# Side-chain changes in a minibinder against ribosome-binding factor A

The target was ribosome-binding factor A from Candidatus Enteromonas.

Target sequence: MAERNGRIKSVIGKDIAEIVMKEIKNPHIGMVSINEVVVNSDYSEARVYVTFFGEGGEKAKLKELKKSEGFVRSRLASKVDLYKAPKVTFILDETFKKAASLEEALQKEQSDLDKLKGE

Starting binder sequence: MSARQRELVRLRGEMLETGADKEQAMADYEDAYNNNEPDSPIVKYYNQVALAALRRFSRVLDELEAALA

The predicted pose of the binder on its target:
């Protein structure tokens, strides 16, 4: 049971990634990477975390990509043996922005410690 | 150095290492994508490598964020 659930979630994630990479060709989005697909326990929802490459606003590219959520769900429905295909939701992966913010916080913490030691 | 300072130094090192791995994997994926059909095995391979690298990076970021809280 648990192994079968893990395989179903893995297949769903792989199928979503293939559909996005192969079948969504929108020059306004550009190149997209599927970072993670998280499928909930009853398979009703698949959260698809994405990173965009190139110039242009990430939020605008996400808005364009979200127009394809229904298409991706429909294509997924033809590929999976489930009673009902999961709702597909694209979510911006902000790891780059998060890393920059954390690096800034670390440098500030180190600077504050250096000032204390220098006294 | 305090225990907290040692942990932050360790995590920053891991962030830098996993971040560099992710940047390299993403560059490799971009190169494969630009030179091959999107559904080719080589593009799929580099996408999987990039995804794994991103997951490792993201886990380190979560740990570092928690440590800074």
């Amino acid at each position: 049971m648990a192994e079968r659930n893990g395989r179903i979630k893995s297949v769903i994630g792989k199928d979503i990634a293939e559909i996005v990479m192969k079948e969504i060709k929108n020059p306004h989005i550009g190149m997209v990477s599927i970072n993670e697909v998280v499928v909930n326990s009853d398979y009703s929802e698949a959260r698809v975390y994405v990173t965009f490459f190139g110039e242009g606003g990430e939020k605008a590219k996400l808005k364009e990509l979200k127009k394809s959520e229904g298409f991706v769900r429909s294509r997924l429905a033809s590929k999976v043996d489930l009673y009902k295909a999961p709702k597909v939701t694209f979510i911006l992966d902000e790891t780059f922005k998060k890393a920059a913010s954390l690096e800034e916080a670390l440098q500030k913490e180190q600077s504050d410690l250096d000032k204390l030691k220098g006294e | 150095m305090s225990a907290r300072q040692r942990e932050l130094v360790r995590l920053r090192g891991e962030m830098l290492e996993t971040g560099a791995d992710k940047e390299q994997a993403m560059a490799d994926y971009e190169d494969a994508y630009n030179n091959n059909e999107p559904d080719s095995p080589i593009v799929k391979y580099y996408n999987q490598v990039a995804l794994a690298a991103l997951r490792r990076f993201s886990r380190v970021l979560d740990e570092l964020e928690a440590a800074l809280a």

All structures and binding effects described here were predicted by computation, and none was measured.

## The target's strand and the surface around F96

Step 1 changed A to R at position 50, in the binder's second helix, and the binder was predicted to bind far better. Alanine had made no lasting contact, whereas arginine hydrogen-bonded to target N35 and to the backbone of target I34. Its long, donor-rich side chain probably suited polar groups on this strand that a methyl group could not reach. Binder Y29 also gained a hydrogen bond to target S33, while L61 lost contact with target T95. This variant became the parent, the design on which later mutations were built and judged.

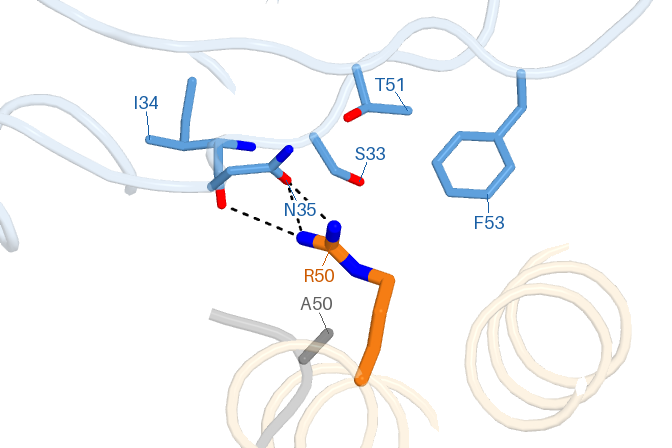
A to R at position 50 near target S33, I34, N35, T51 and F53, with the old side chain gray, the new one orange and target residues blue. These views use one predicted model apiece and draw its polar contacts as dashes; some don't hold up in repeat predictions, and the text doesn't count them.

Step 2 combined K to Y at position 22 with P to I at position 38, which made for a far better predicted binder. Neither original residue had consistently touched the target. Y22, in the first helix, now lay against target F96, and I38, in the loop, met target M21. Binder E23 and M26 also reached F96, and M15 reached target A99. Covering more hydrophobic surface plausibly explained the gain, although the credit could not be divided between the mutations. Both were carried forward in the new parent.

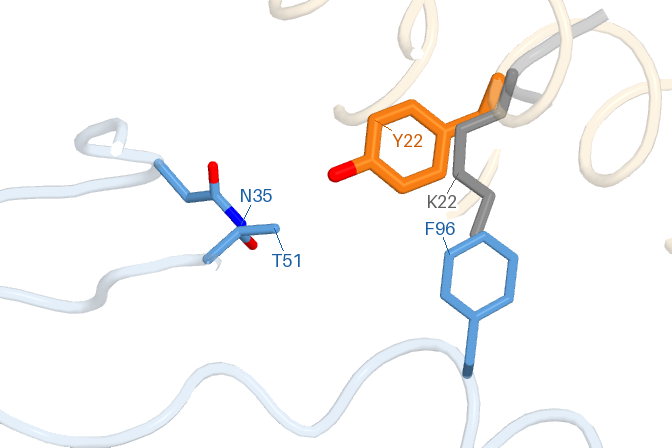
K to Y at position 22, with target N35, T51 and F96.

## Along the target's helical surface

In step 3, with L to S at position 54 and L to F at position 64, the predicted association deteriorated. In the second helix, L54 had rested against target N35 and T95, but serine only grazed N35. F64 kept leucine's contacts with target L102 and L106, while binder M15 lost target E103. The lost packing at 54 was the likelier cause, though neither mutation was tested alone. The parent was kept.

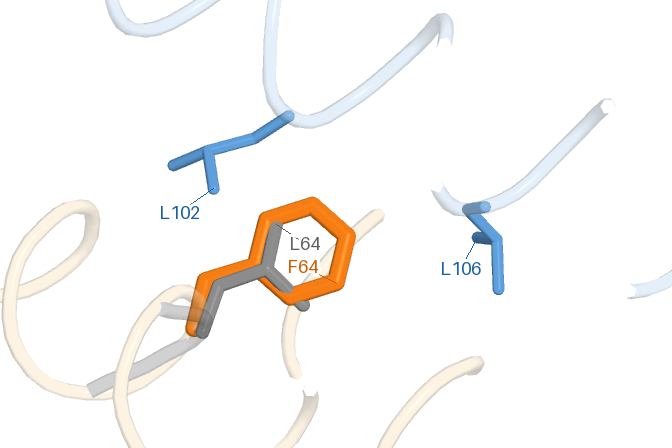
L to F at position 64, with target L102 and L106.

The step 4 mutation, R to E at position 12 in the first helix, was predicted to roughly preserve affinity and was not adopted. A salt bridge to target E103 gave way to neighboring negative charges, while contact with target L106 remained. This tolerance suggested that the charge pair contributed little, as is common where water screens charges.

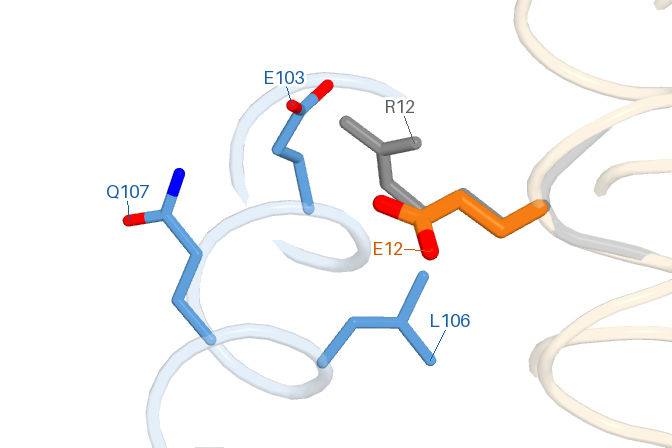
R to E at position 12, with target E103, L106 and Q107.

In step 5, the variant with Y to F at position 22 was modelled to bind about as tightly as the parent, which stayed in place. Either ring lay against target F96, so the tyrosine hydroxyl appeared dispensable.

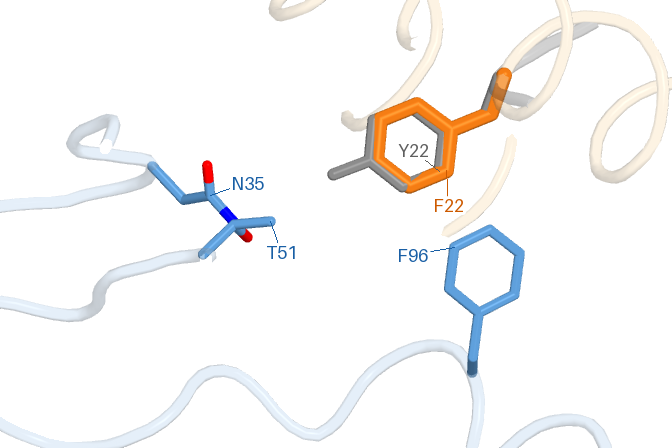
Y to F at position 22, with target N35, T51 and F96.

When step 6 changed L to D at both positions 54 and 61, the binder was predicted to bind far worse, and the pair was rejected. L54 had contacted target N35 and T95, and L61 had sat among target T95, K98, A99 and L102. The variant could not be placed reliably on the target, so its contacts were unknown. Burying short, charged side chains in place of leucines would be expected to be costly.

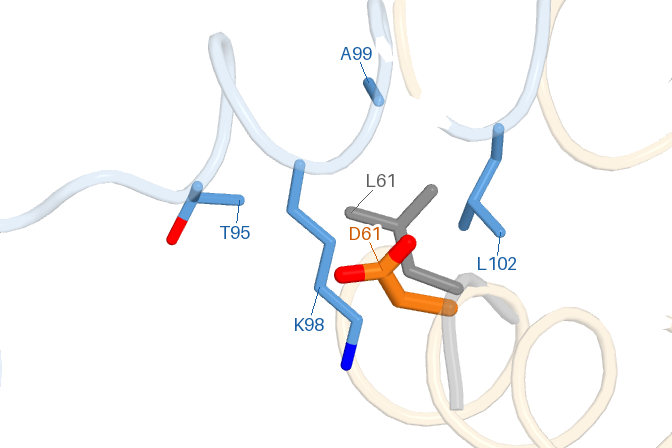
L to D at position 61, with the variant overlaid on the parent's pose near target T95, K98, A99 and L102.

## Around target F53 and the binder's first helix

Step 7 paired M to V at position 26 with R to Y at position 50, making for a worse predicted binder that was set aside. M26 had spanned target F53 and F96, but the shorter valine reached only F53. Y50 lay against target S33, N35 and F53 and hydrogen-bonded to N35, yet lacked arginine's bond to the I34 backbone. The binder's M15 contact with target A99 and its Y29 bond to target S33 also disappeared. Either mutation could have been responsible.

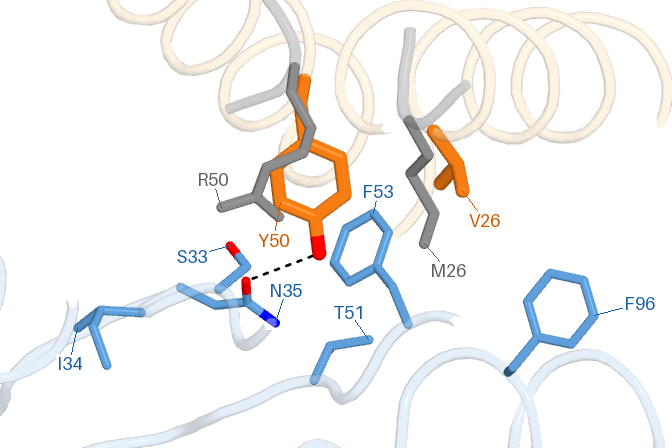
R to Y at position 50 and M to V at position 26, with target S33, I34, N35, T51, F53 and F96.

With R to K at position 12 and Y to F at position 29 in step 8, the predicted association seemed to hold, and the parent was retained. K12 still touched target L106 but formed no salt bridge with E103, again suggesting that this bridge was optional. F29 could not hydrogen-bond to target S33, but kept contact with M31 and F53 and also lay against M21 and S33. Binder R50 picked up a bond to S33, perhaps compensating.

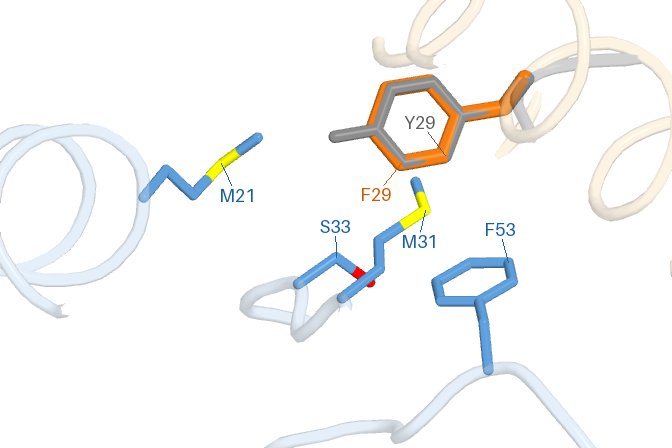
Y to F at position 29, with target M21, M31, S33 and F53.

The step 9 variant, R to P at position 12 with L to P at position 54, was predicted to lower affinity sharply and was discarded. P12 touched target L106 without bridging to E103, and P54 lost leucine's hold on target N35 and T95. Binder L8, M15 and M26 also lost target L106, A99 and F96, respectively. Proline lacks the backbone NH needed for helical hydrogen bonding, so placing one in each helix probably distorted the binding face.

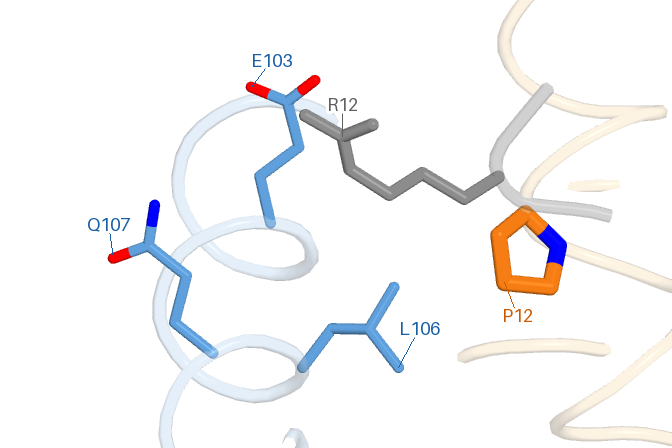
R to P at position 12, with target E103, L106 and Q107.

In step 10, the variant with E to Q at position 30 and L to R at position 68 was computed to bind about as tightly as the parent and did not replace it. Q30 kept the contacts with target M31 and F53, and R68, at the end of the second helix, still touched target L106. Binder E65 lost target L102. The aliphatic stems of the new side chains apparently sufficed despite the altered charges.

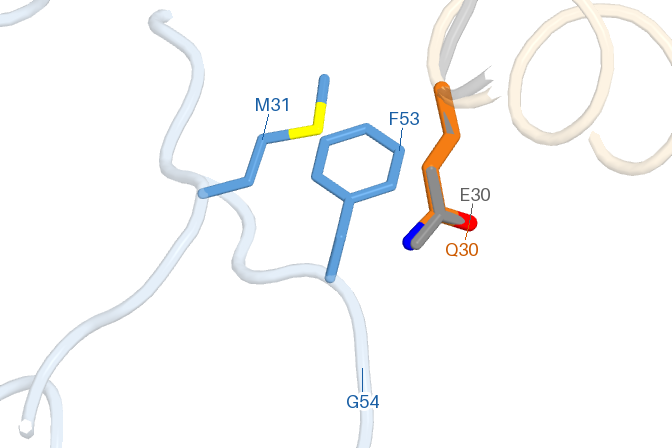
E to Q at position 30, with target M31, F53 and G54.

## Between target L102 and M31

When step 11 changed L to Y at position 61, the binder was predicted to bind far worse, and leucine was kept. Tyrosine touched target K98, A99 and L102 but no longer T95. In the other helix, binder L8, M15 and M26 lost target L106, A99 and F96, respectively. These distant losses suggested that the ring was too bulky for the site and shifted the binder as a whole.

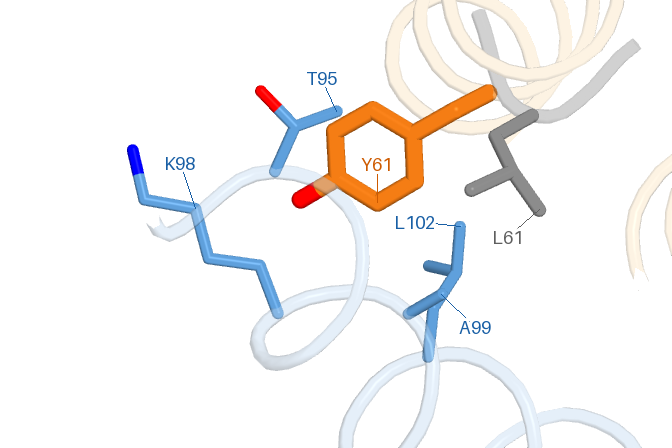
L to Y at position 61, with target T95, K98, A99 and L102.

Step 12, L to M at position 64, left predicted binding essentially unchanged and was not carried forward. Methionine, flexible and similarly hydrophobic, covered target L102 and L106 as leucine had. Binder M15 lost target A99, so that contact alone seemed expendable.

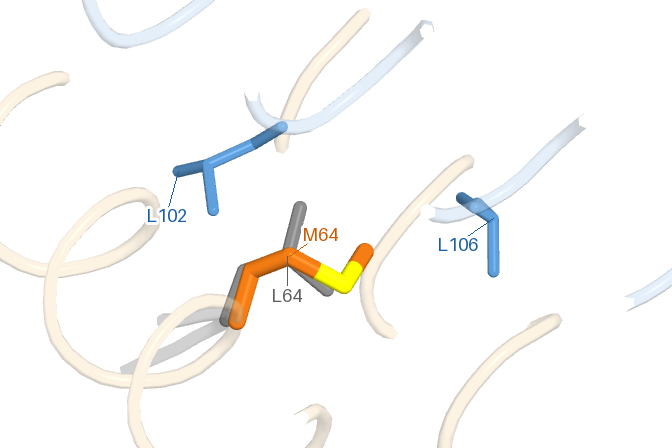
L to M at position 64, with target L102 and L106.

With E to L at position 30 and F to I at position 57 in step 13, the modelled association weakened, and the parent stayed. L30 retained the contacts with target M31 and F53. In the second helix, F57 had reached target T95, F96 and A99, whereas isoleucine touched only T95. Loss of the ring's broad coverage was the more plausible cause, although it was not isolated.

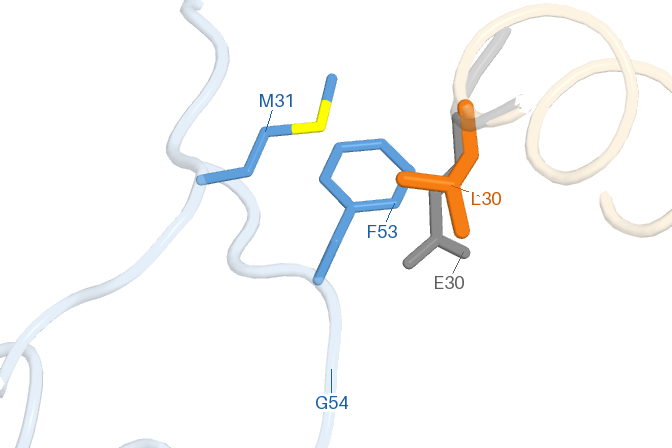
E to L at position 30, with target M31, F53 and G54.

The step 14 variant, Q to N at position 5 with L to F at position 61, was predicted to reduce affinity greatly and was rejected. Near the start of the first helix, the shorter N5 lost contact with target L113. F61 touched target K98, A99 and L102 but not T95, and binder L8, M15 and M26 lost the same contacts as with Y61. This resemblance implicated ring bulk at 61, without excluding a contribution from position 5.

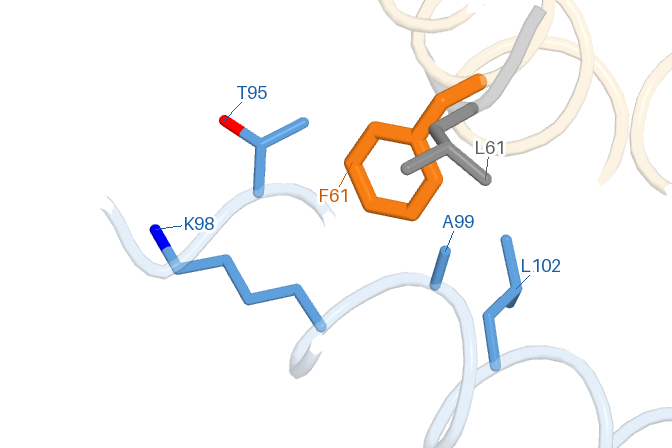
L to F at position 61, with target T95, K98, A99 and L102.

In step 15, the variant with M to L at position 26 was expected to bind about as tightly as the parent, which was kept. Unlike valine, leucine still spanned target F53 and F96, suggesting that hydrophobic reach mattered more than the sulfur. The bond from binder Y29 to target S33 vanished without evident cost.

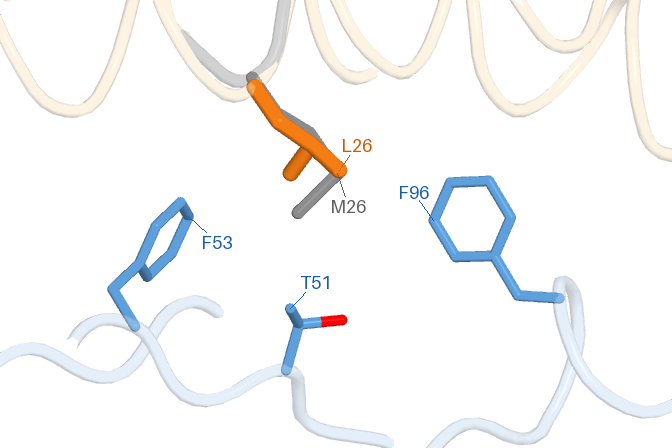
M to L at position 26, with target T51, F53 and F96.

When step 16 changed E to V at position 30, the binder was predicted to bind about equally well, and the mutation was not adopted. Valine touched target M31 and F53, as every residue tried there had. This tolerance pointed further toward position 57 as the source of the loss in step 13.

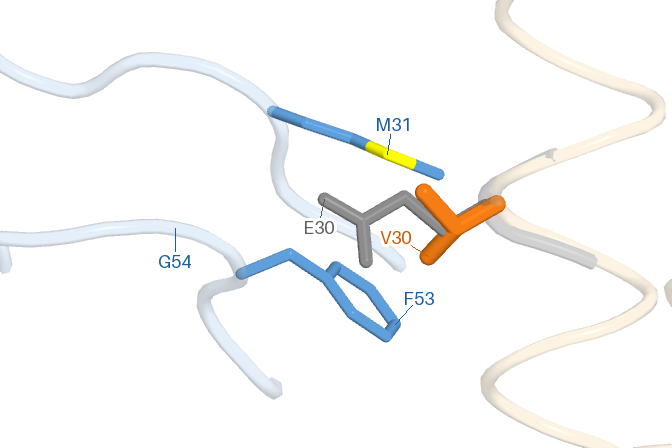
E to V at position 30, with target M31, F53 and G54.

## Contacts with target M31 and K98

Step 17 combined Y to N at position 33 with E to D at position 65 and made for a roughly unchanged predicted binder, so the parent remained. N33 still touched target M31, while D65 kept the salt bridge to target K98 and contact with K98 and L102. Only the bond from binder Y29 to target S33 was lost. Shorter side chains seemed adequate at both sites.

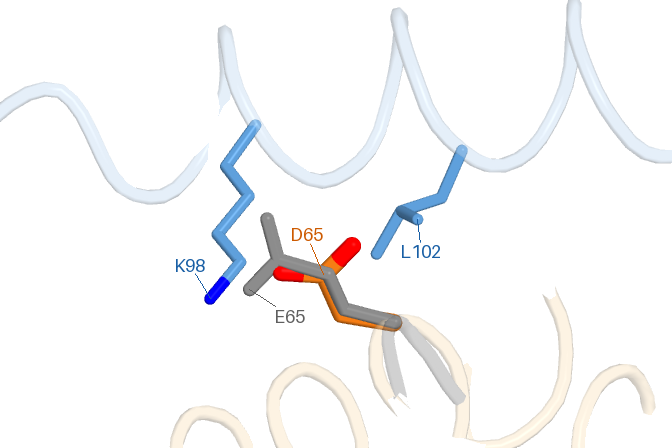
E to D at position 65, with target K98 and L102.

With L to V at position 61 in step 18, the predicted association held, and the parent was retained. Valine touched only target K98, giving up T95, A99 and L102, while binder M15 gained L102. Losing T95 was therefore unlikely to explain the aromatic variants. The site appeared to tolerate underfilling better than crowding.

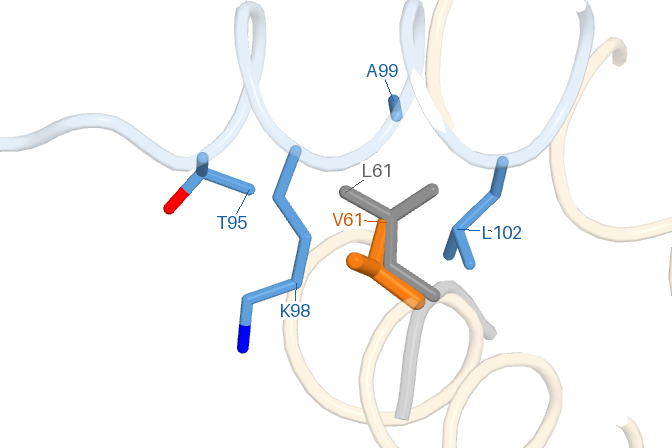
L to V at position 61, with target T95, K98, A99 and L102.

Step 19, L to I at position 61, was predicted to keep affinity about level and was not adopted. Isoleucine, the same size as leucine, preserved the contacts with target T95, K98, A99 and L102. Binder M15 gained target L102, and E65 no longer rested against target K98.

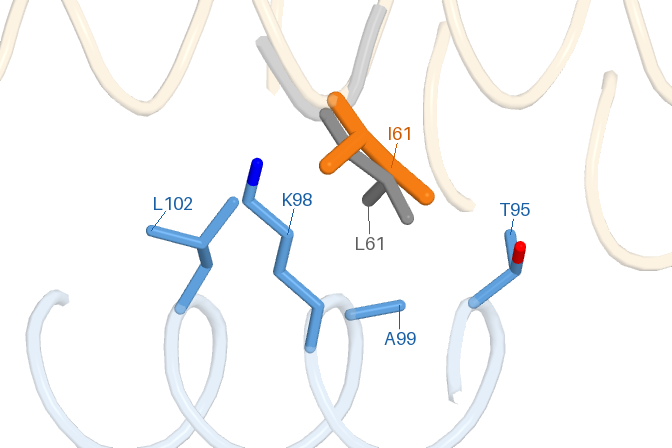
L to I at position 61, with target T95, K98, A99 and L102.

## The complete interface

The best design overall was the parent from step 2, carrying K to Y at position 22, P to I at position 38 and A to R at position 50. It was predicted to bind far better than the starting design, with a confidently modelled interface.

Final binder sequence: MSARQRELVRLRGEMLETGADYEQAMADYEDAYNNNEIDSPIVKYYNQVRLAALRRFSRVLDELEAALA

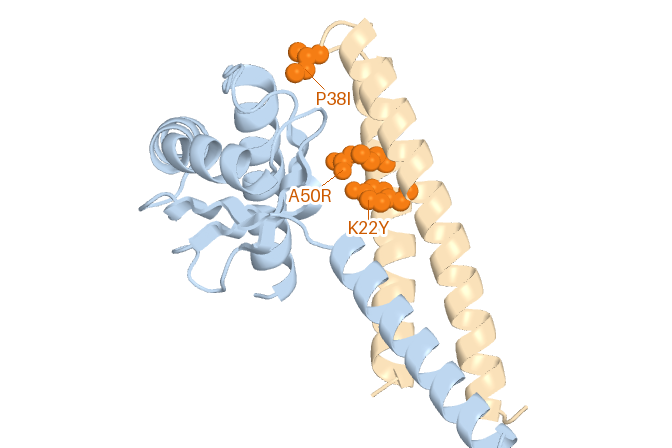
The final complex, with the target pale blue, the binder pale orange and side chains that differ from the start as orange spheres.

Against this target, the predictions favored arginine at binder position 50, hydrogen-bonding to the strand at target I34 and N35. They also favored an aromatic ring at 22, either Y or F, against target F96, together with isoleucine at 38 against target M21. Position 61 suited an aliphatic residue (L, I or V) beside target K98. Paired mutations suggested, less firmly, keeping leucine at 54, phenylalanine at 57, and M or L at 26 to span target F53 and F96.

Binder positions 12, 29, 30, 33, 64, 65 and 68 accepted some substitutions, and neither the salt bridge to target E103 nor the Y29 bond to target S33 appeared essential. The predictions argued against aromatic rings at 61, aspartates together at 54 and 61, and prolines within the helices.